The target is the HTH-type transcriptional regulator SinR from Eubacteriales.

Target sequence: MGNYTRYYNIIGENIAYYRKKKHLTQEGLALKANISRVHISHIEAKNVHKAPSLDILFRLCDILDIEPYQLFKEREDM

Starting binder sequence: SELFRRIVELLVRIAQGRREALRELFEALAELREKYPEEVLEALDRAMIKIFVILAEMKEKGEEVTEEEIEEYVRMLEEAKEEAKRELAAQ

Predicted starting complex, target first:
Amino acid sequence: MGNYTRYYNIIGENIAYYRKKKHLTQEGLALKANISRVHISHIEAKNVHKAPSLDILFRLCDILDIEPYQLFKEREDM
Amino acid sequence: SELFRRIVELLVRIAQGRREALRELFEALAELREKYPEEVLEALDRAMIKIFVILAEMKEKGEEVTEEEIEEYVRMLEEAKEEAKRELAAQ
């Protein structure tokens, strides 16, 4: 049960990391994904209790040019 | 269900880096959204994320996914659906 929050935090931190590597703001990413900036902010936030939709997460991977498994990978600098 | 099995098989391919499966997954997820109310879809999203975490860890370790594991993941989706339906009916 608590594992869901941990993975949501990992996903959000990875999205922020790869977004910044692409020099995109949250608004820039949101525009490319055709969702709101607030939605991106919620996905990237810590301690989120609601699961992000998997299709949105994988669409973000396409935009960020990463493999989906990379979103779930714990990085050393976390 | 056959849709759940298709989704699990696509998740396996995607976890292994087969990005061409993404379009097929998006189509399967669209079918899923047509079949179930939001409460069930939220439970299925939680289950699919859990399944994908397991698959991503297996890929990192170089482990292969067996047919029995695929069947177990399909059962996880069926259980998530049935539990969500019971909770919805209790409202």

All structures and binding effects described here were computed rather than measured.

## Variant 1: D45I

D45I was predicted to bind much more weakly than the parent sequence, the best design so far. Binder D45, on helix 3, had rested against target S53 and hydrogen-bonded to the backbone of target L54. Isoleucine's side chain cannot make that bond, which may explain why no reliable complex emerged.

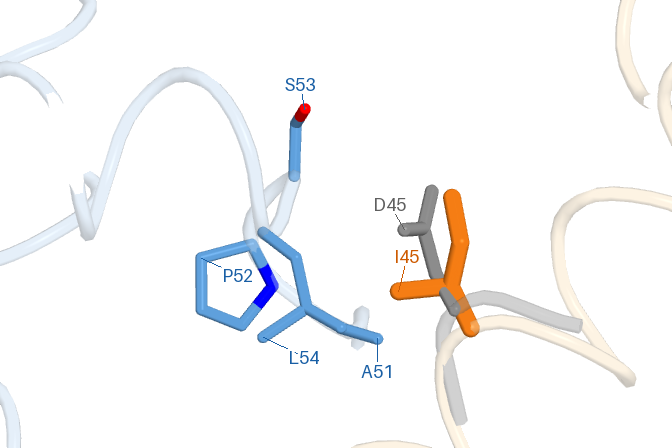
D45I beside target P52, S53 and L54, with the old side chain gray, the new one orange and target residues blue. These views use one predicted model apiece and draw its polar contacts as dashes; the description keeps to bonds found in a majority of the models.

## Variant 2: L11V/F26I/R33L

Predicted binding was greatly reduced by L11V/F26I/R33L. Binder L11 (helix 1) and F26 (helix 2) had both touched target F58, while binder R33 (helix 2) had hydrogen-bonded to target S53 and formed a salt bridge with D55. The variant could not be placed confidently, and no single mutation could be blamed.

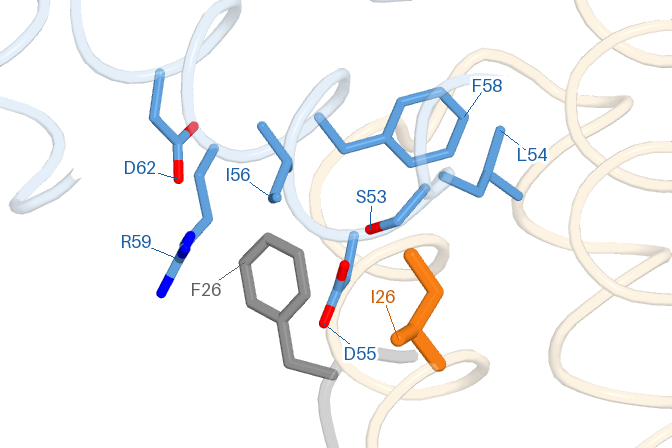
F26I, overlaid on the parent pose, near target D55, F58 and R59.

## Variant 3: E42L/F52Y

E42L/F52Y was predicted to bind more weakly. On helix 3, binder L42 lost glutamate's salt bridge to target K50. Binder Y52 kept the contacts with target F58, P68, Y69 and F72 and added a hydrogen bond to the Y69 backbone, but that did not rescue the pair.

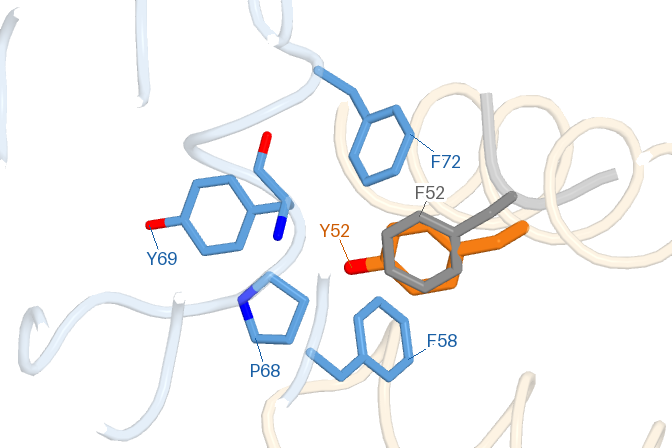
F52Y among target F58, P68, Y69 and F72.

## Variant 4: L11I/R19S/R46V

With L11I/R19S/R46V, predicted binding was sharply reduced, and the binder's placement became uncertain. Binder R19 (helix 2) had formed salt bridges with target D62 and D65, which serine cannot replace. The other mutations altered residues touching target F58 and A51 and may also have contributed.

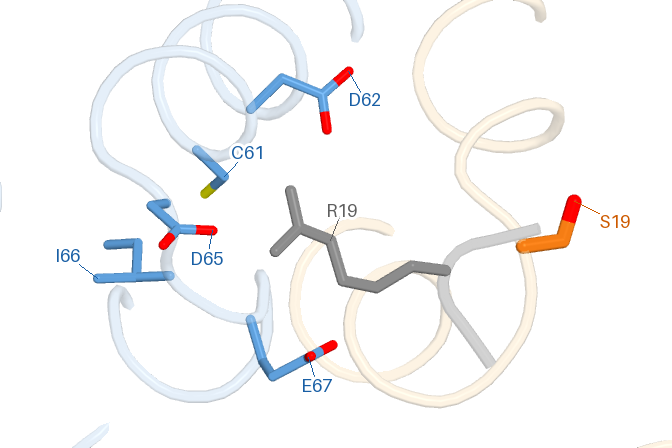
R19S, overlaid on the parent pose, near target D62, D65 and E67.

## Variant 5: L11I/R33M

L11I/R33M was predicted to bind far more weakly. Binder I11 no longer lay against target F58 and only grazed L54. Binder M33, lacking arginine's charge and hydrogen-bond donors, merely brushed target D55. Either loss could have mattered.

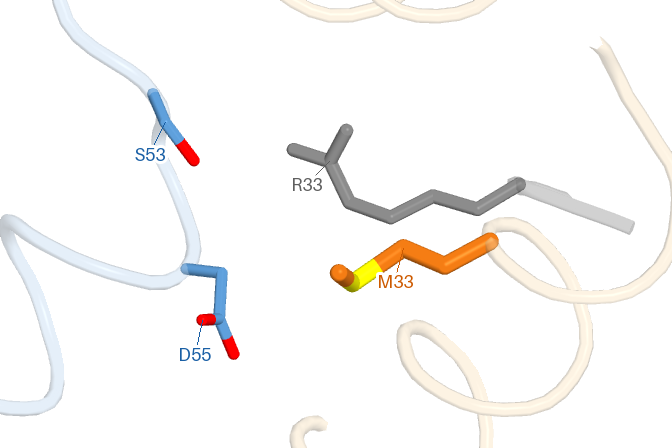
R33M beside target S53 and D55.

## Variant 6: G17D/R46M

G17D/R46M greatly reduced predicted binding and left no dependable pose. Binder G17, in a loop, had lain just within reach of target E67, so aspartate may have introduced repulsion or strained the turn. The effect of replacing binder R46, on helix 3 against target A51, could not be separated.

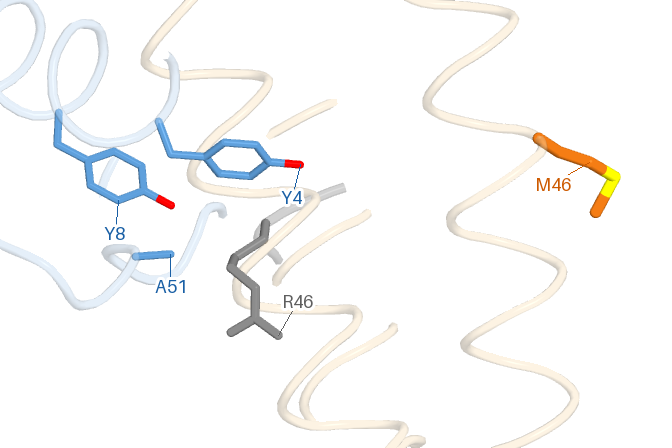
R46M, overlaid on the parent pose, near target Y4, Y8 and A51.

## Variant 7: L29P

L29P was predicted to bind more weakly. Proline still touched target D55, as leucine had, but binder F26 lost its contact with that residue and binder D45 lost its bond to the target backbone. Proline lacks the amide hydrogen a helix needs and probably distorted helix 2.

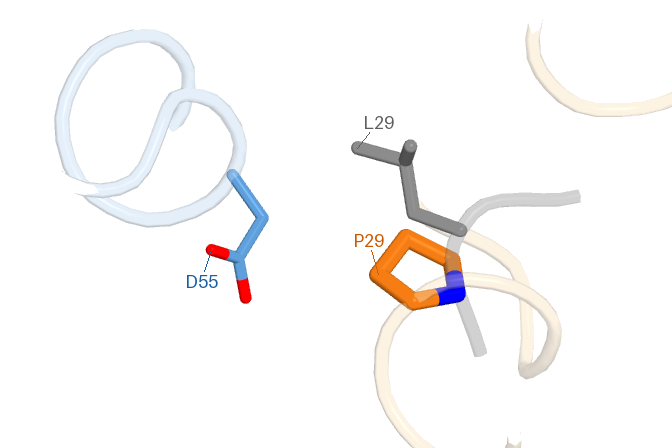
L29P beside target D55.

## Variant 8: F26N

Predicted binding was reduced by F26N. The binder's phenylalanine had spanned target D55, F58 and R59, whereas asparagine scarcely reached D55. This single mutation suggested that the site benefits from a broad ring.

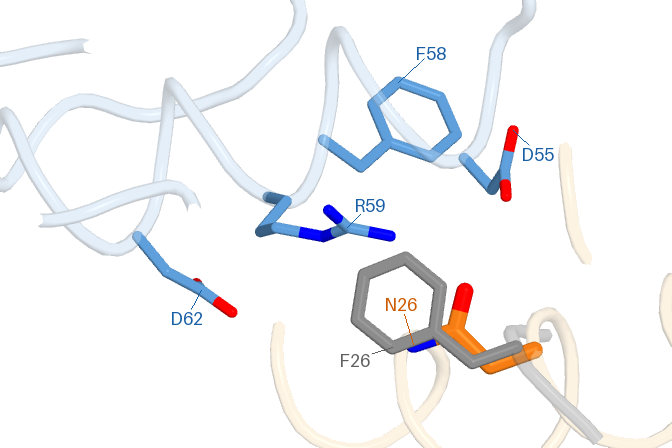
F26N near target D55, F58 and R59.

## Variant 9: L11K

L11K was predicted to bind much more weakly, with no trustworthy arrangement of the complex. It put a charge where the binder's leucine had met target F58. Since variants containing valine or isoleucine here also fared badly, both leucine's shape and its nonpolar character may matter.

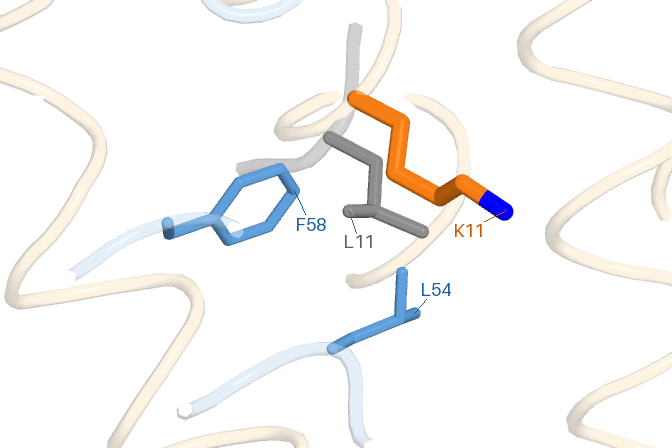
L11K near target L54 and F58.

## Variant 10: D45L/K50L

For D45L/K50L, predicted binding was strongly reduced and the pose was unresolved. Binder K50, on helix 3, had lain against target Y4. As with D45I, a hydrocarbon replaced the binder's hydrogen-bonding partner for the target L54 backbone, a plausible cause even without K50L.

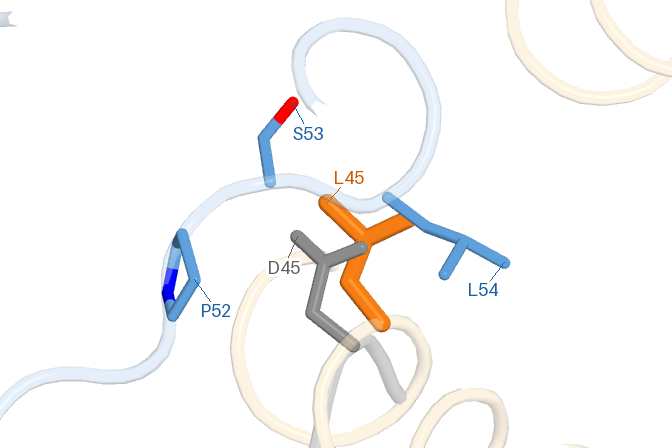
D45L, overlaid on the parent pose, near target P52, S53 and L54.

## Variant 11: F26K/K59F

F26K/K59F was predicted to bind more weakly. Binder K26 made only glancing contact with target D55, despite their opposite charges. On helix 3, binder F59 did not maintain lysine's contact with target Y69. A new salt bridge from binder E60 to target K73 was evidently insufficient compensation.

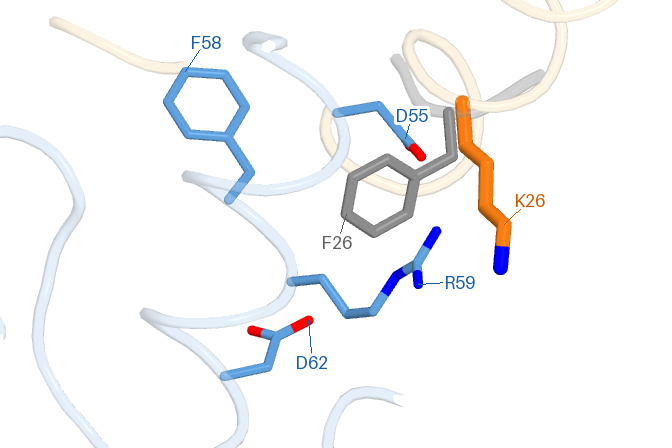
F26K near target D55, F58 and R59.

## Variant 12: I14F

I14F greatly reduced predicted binding, leaving the binder without a well-defined placement. Binder I14, on helix 1, had fitted against target F58 and P68. Phenylalanine is also hydrophobic, so its larger, rigid ring was the likelier problem.

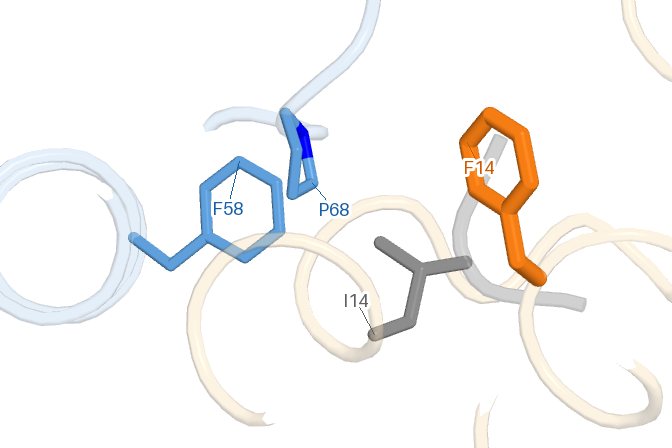
I14F, overlaid on the parent pose, near target F58 and P68.

## Variant 13: R19H/L22W

R19H/L22W was predicted to bind more weakly. Binder H19, shorter and mostly neutral, lost the salt bridges to target D62 and D65. Binder W22, on helix 2, reached beyond target F58 to C61 and P68, but binder I14 lost contact with F58, perhaps through crowding.

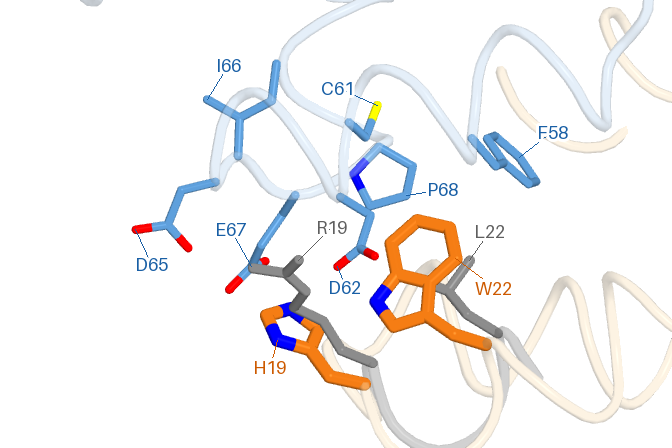
L22W and R19H near target F58, C61, D62, D65 and P68.

## Variant 14: K59R

K59R improved predicted binding and became the parent sequence. The binder's arginine preserved the contact with target Y69 and added a salt bridge to target E67, while binder E60 came against target K73. Arginine's longer reach and broad charged tip probably let it engage both the ring and the carboxylate.

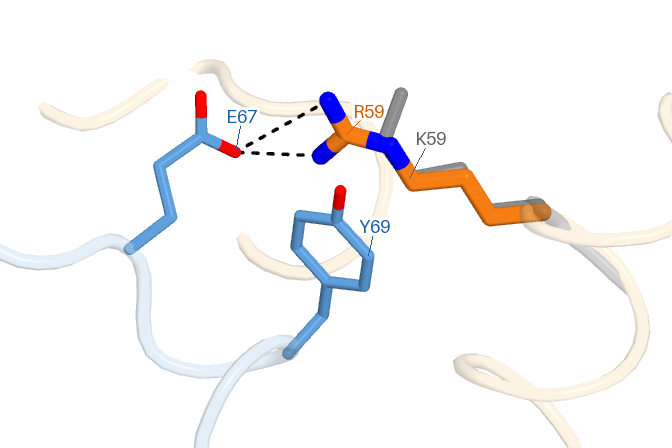
K59R beside target E67 and Y69.

## Variant 15: R33L/I49V

R33L/I49V was predicted to bind far more weakly than the new parent sequence. Binder L33 lost arginine's bonds to target S53 and D55. On helix 3, the smaller binder V49 touched target L54 instead of Y8 and P52. Every replacement of binder R33 had fared badly, although none was tested alone.

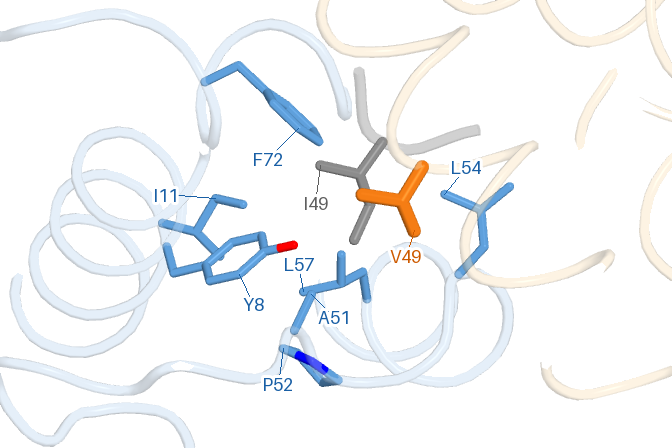
I49V near target Y8, P52 and L54.

## Variant 16: L25I/F26Y/V53A

L25I/F26Y/V53A was predicted to bind more tightly and was carried forward. On helix 2, binder I25 still touched target F58. Binder Y26 kept a ring against target D55 and F58 and hydrogen-bonded to the backbone of target R59. On helix 3, binder A53 retained valine's contacts with target Y7 and F72.

The smaller alanine may have let that helix settle differently: binder I49 gained target I11 but lost P52, and binder D45 lost its backbone bond. No one mutation could be credited.

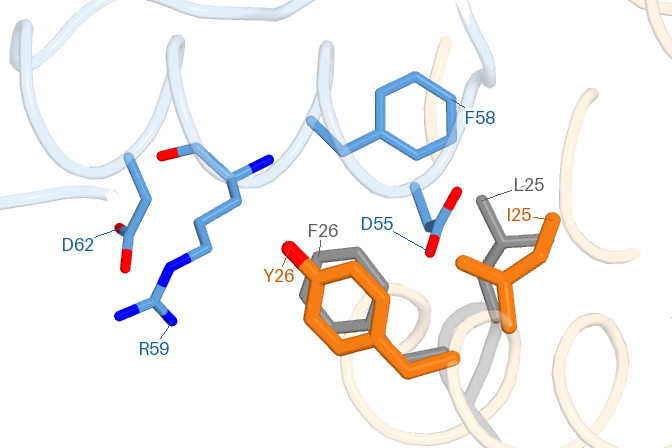
F26Y and L25I near target D55, F58 and R59.

## Variant 17: I25F/D45N

Predicted binding was improved by I25F/D45N, which became the parent sequence. Binder F25 touched target D55 as well as F58. Binder N45 hydrogen-bonded to the backbones of target P52 and L54, where aspartate had lately only rested against S53. Asparagine's amide can both donate and accept hydrogen bonds, which suits exposed backbone, though the gain could have come from either mutation.

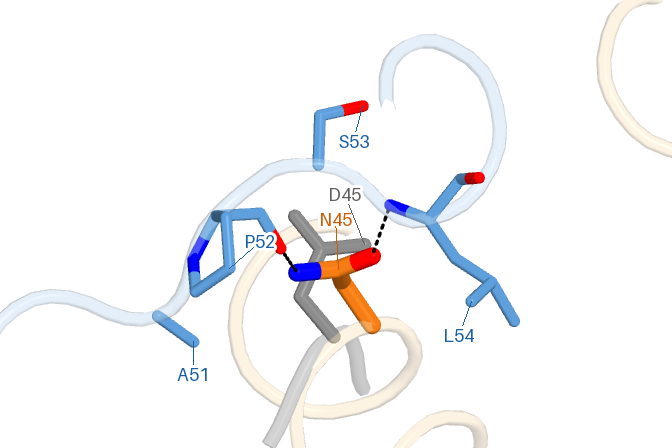
D45N beside target P52, S53 and L54.

## Variant 18: L22M

With L22M, predicted binding was essentially unchanged, and the parent sequence was retained. The binder's methionine kept the contact with target F58 and also reached P68, while binder R19 regained a salt bridge to target D65. The site apparently tolerated a flexible hydrophobic residue without benefiting from the extra contacts.

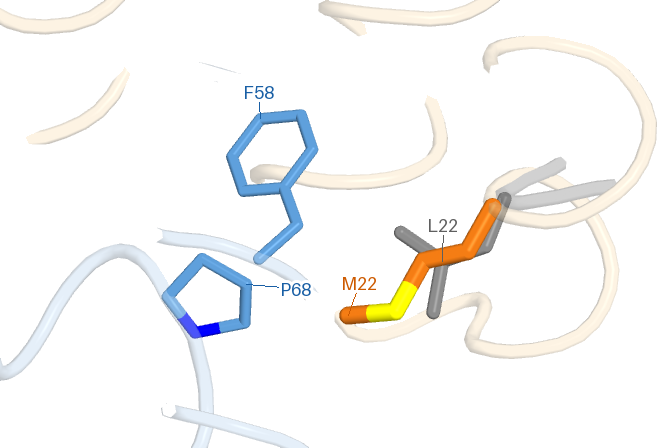
L22M beside target F58 and P68.

## What the target favors

The best design was variant 17, carrying L25F/F26Y/D45N/V53A/K59R. It had a confidently modelled interface and was predicted to bind much more tightly than the starting binder.

Final binder sequence: SELFRRIVELLVRIAQGRREALREFYEALAELREKYPEEVLEALNRAMIKIFAILAEMREKGEEVTEEEIEEYVRMLEEAKEEAKRELAAQ

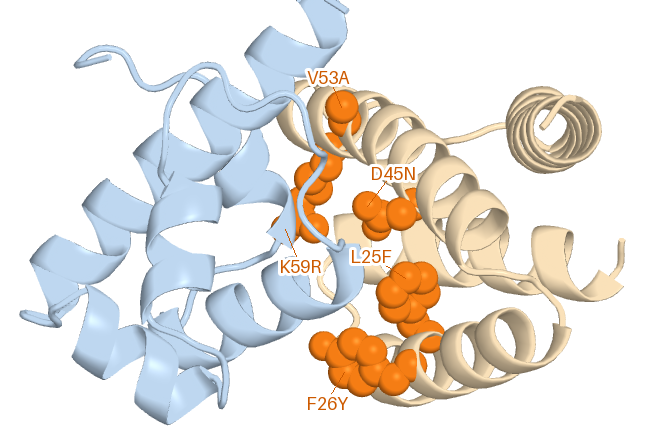
The final complex, with the target pale blue, the binder pale orange and side chains differing from the start shown as orange spheres.

The predictions favored a fitted hydrophobic surface around target F58, supplied by binder L11, I14, L22, F25 and F52. Binder I49, F52, A53 and A56 extended it across target F72 and the nearby tyrosines. At binder position 26, a ring fared better than the nonaromatic alternatives, although Y26 retained only its contact with target D55 in the final model.

Polar positions favored specific partners: binder N45 for the backbone of target P52 and L54, and binder arginines at 19 and 59 for target D62 and E67, respectively. Binder E60 paired with target K73. Keeping binder R33 also appeared prudent, though it was not among the final contacts.

The predictions argued against hydrocarbon side chains at binder position 45, charge or branching near the backbone at 11, a bulky ring at 14, a small polar residue at 26 and proline within helix 2.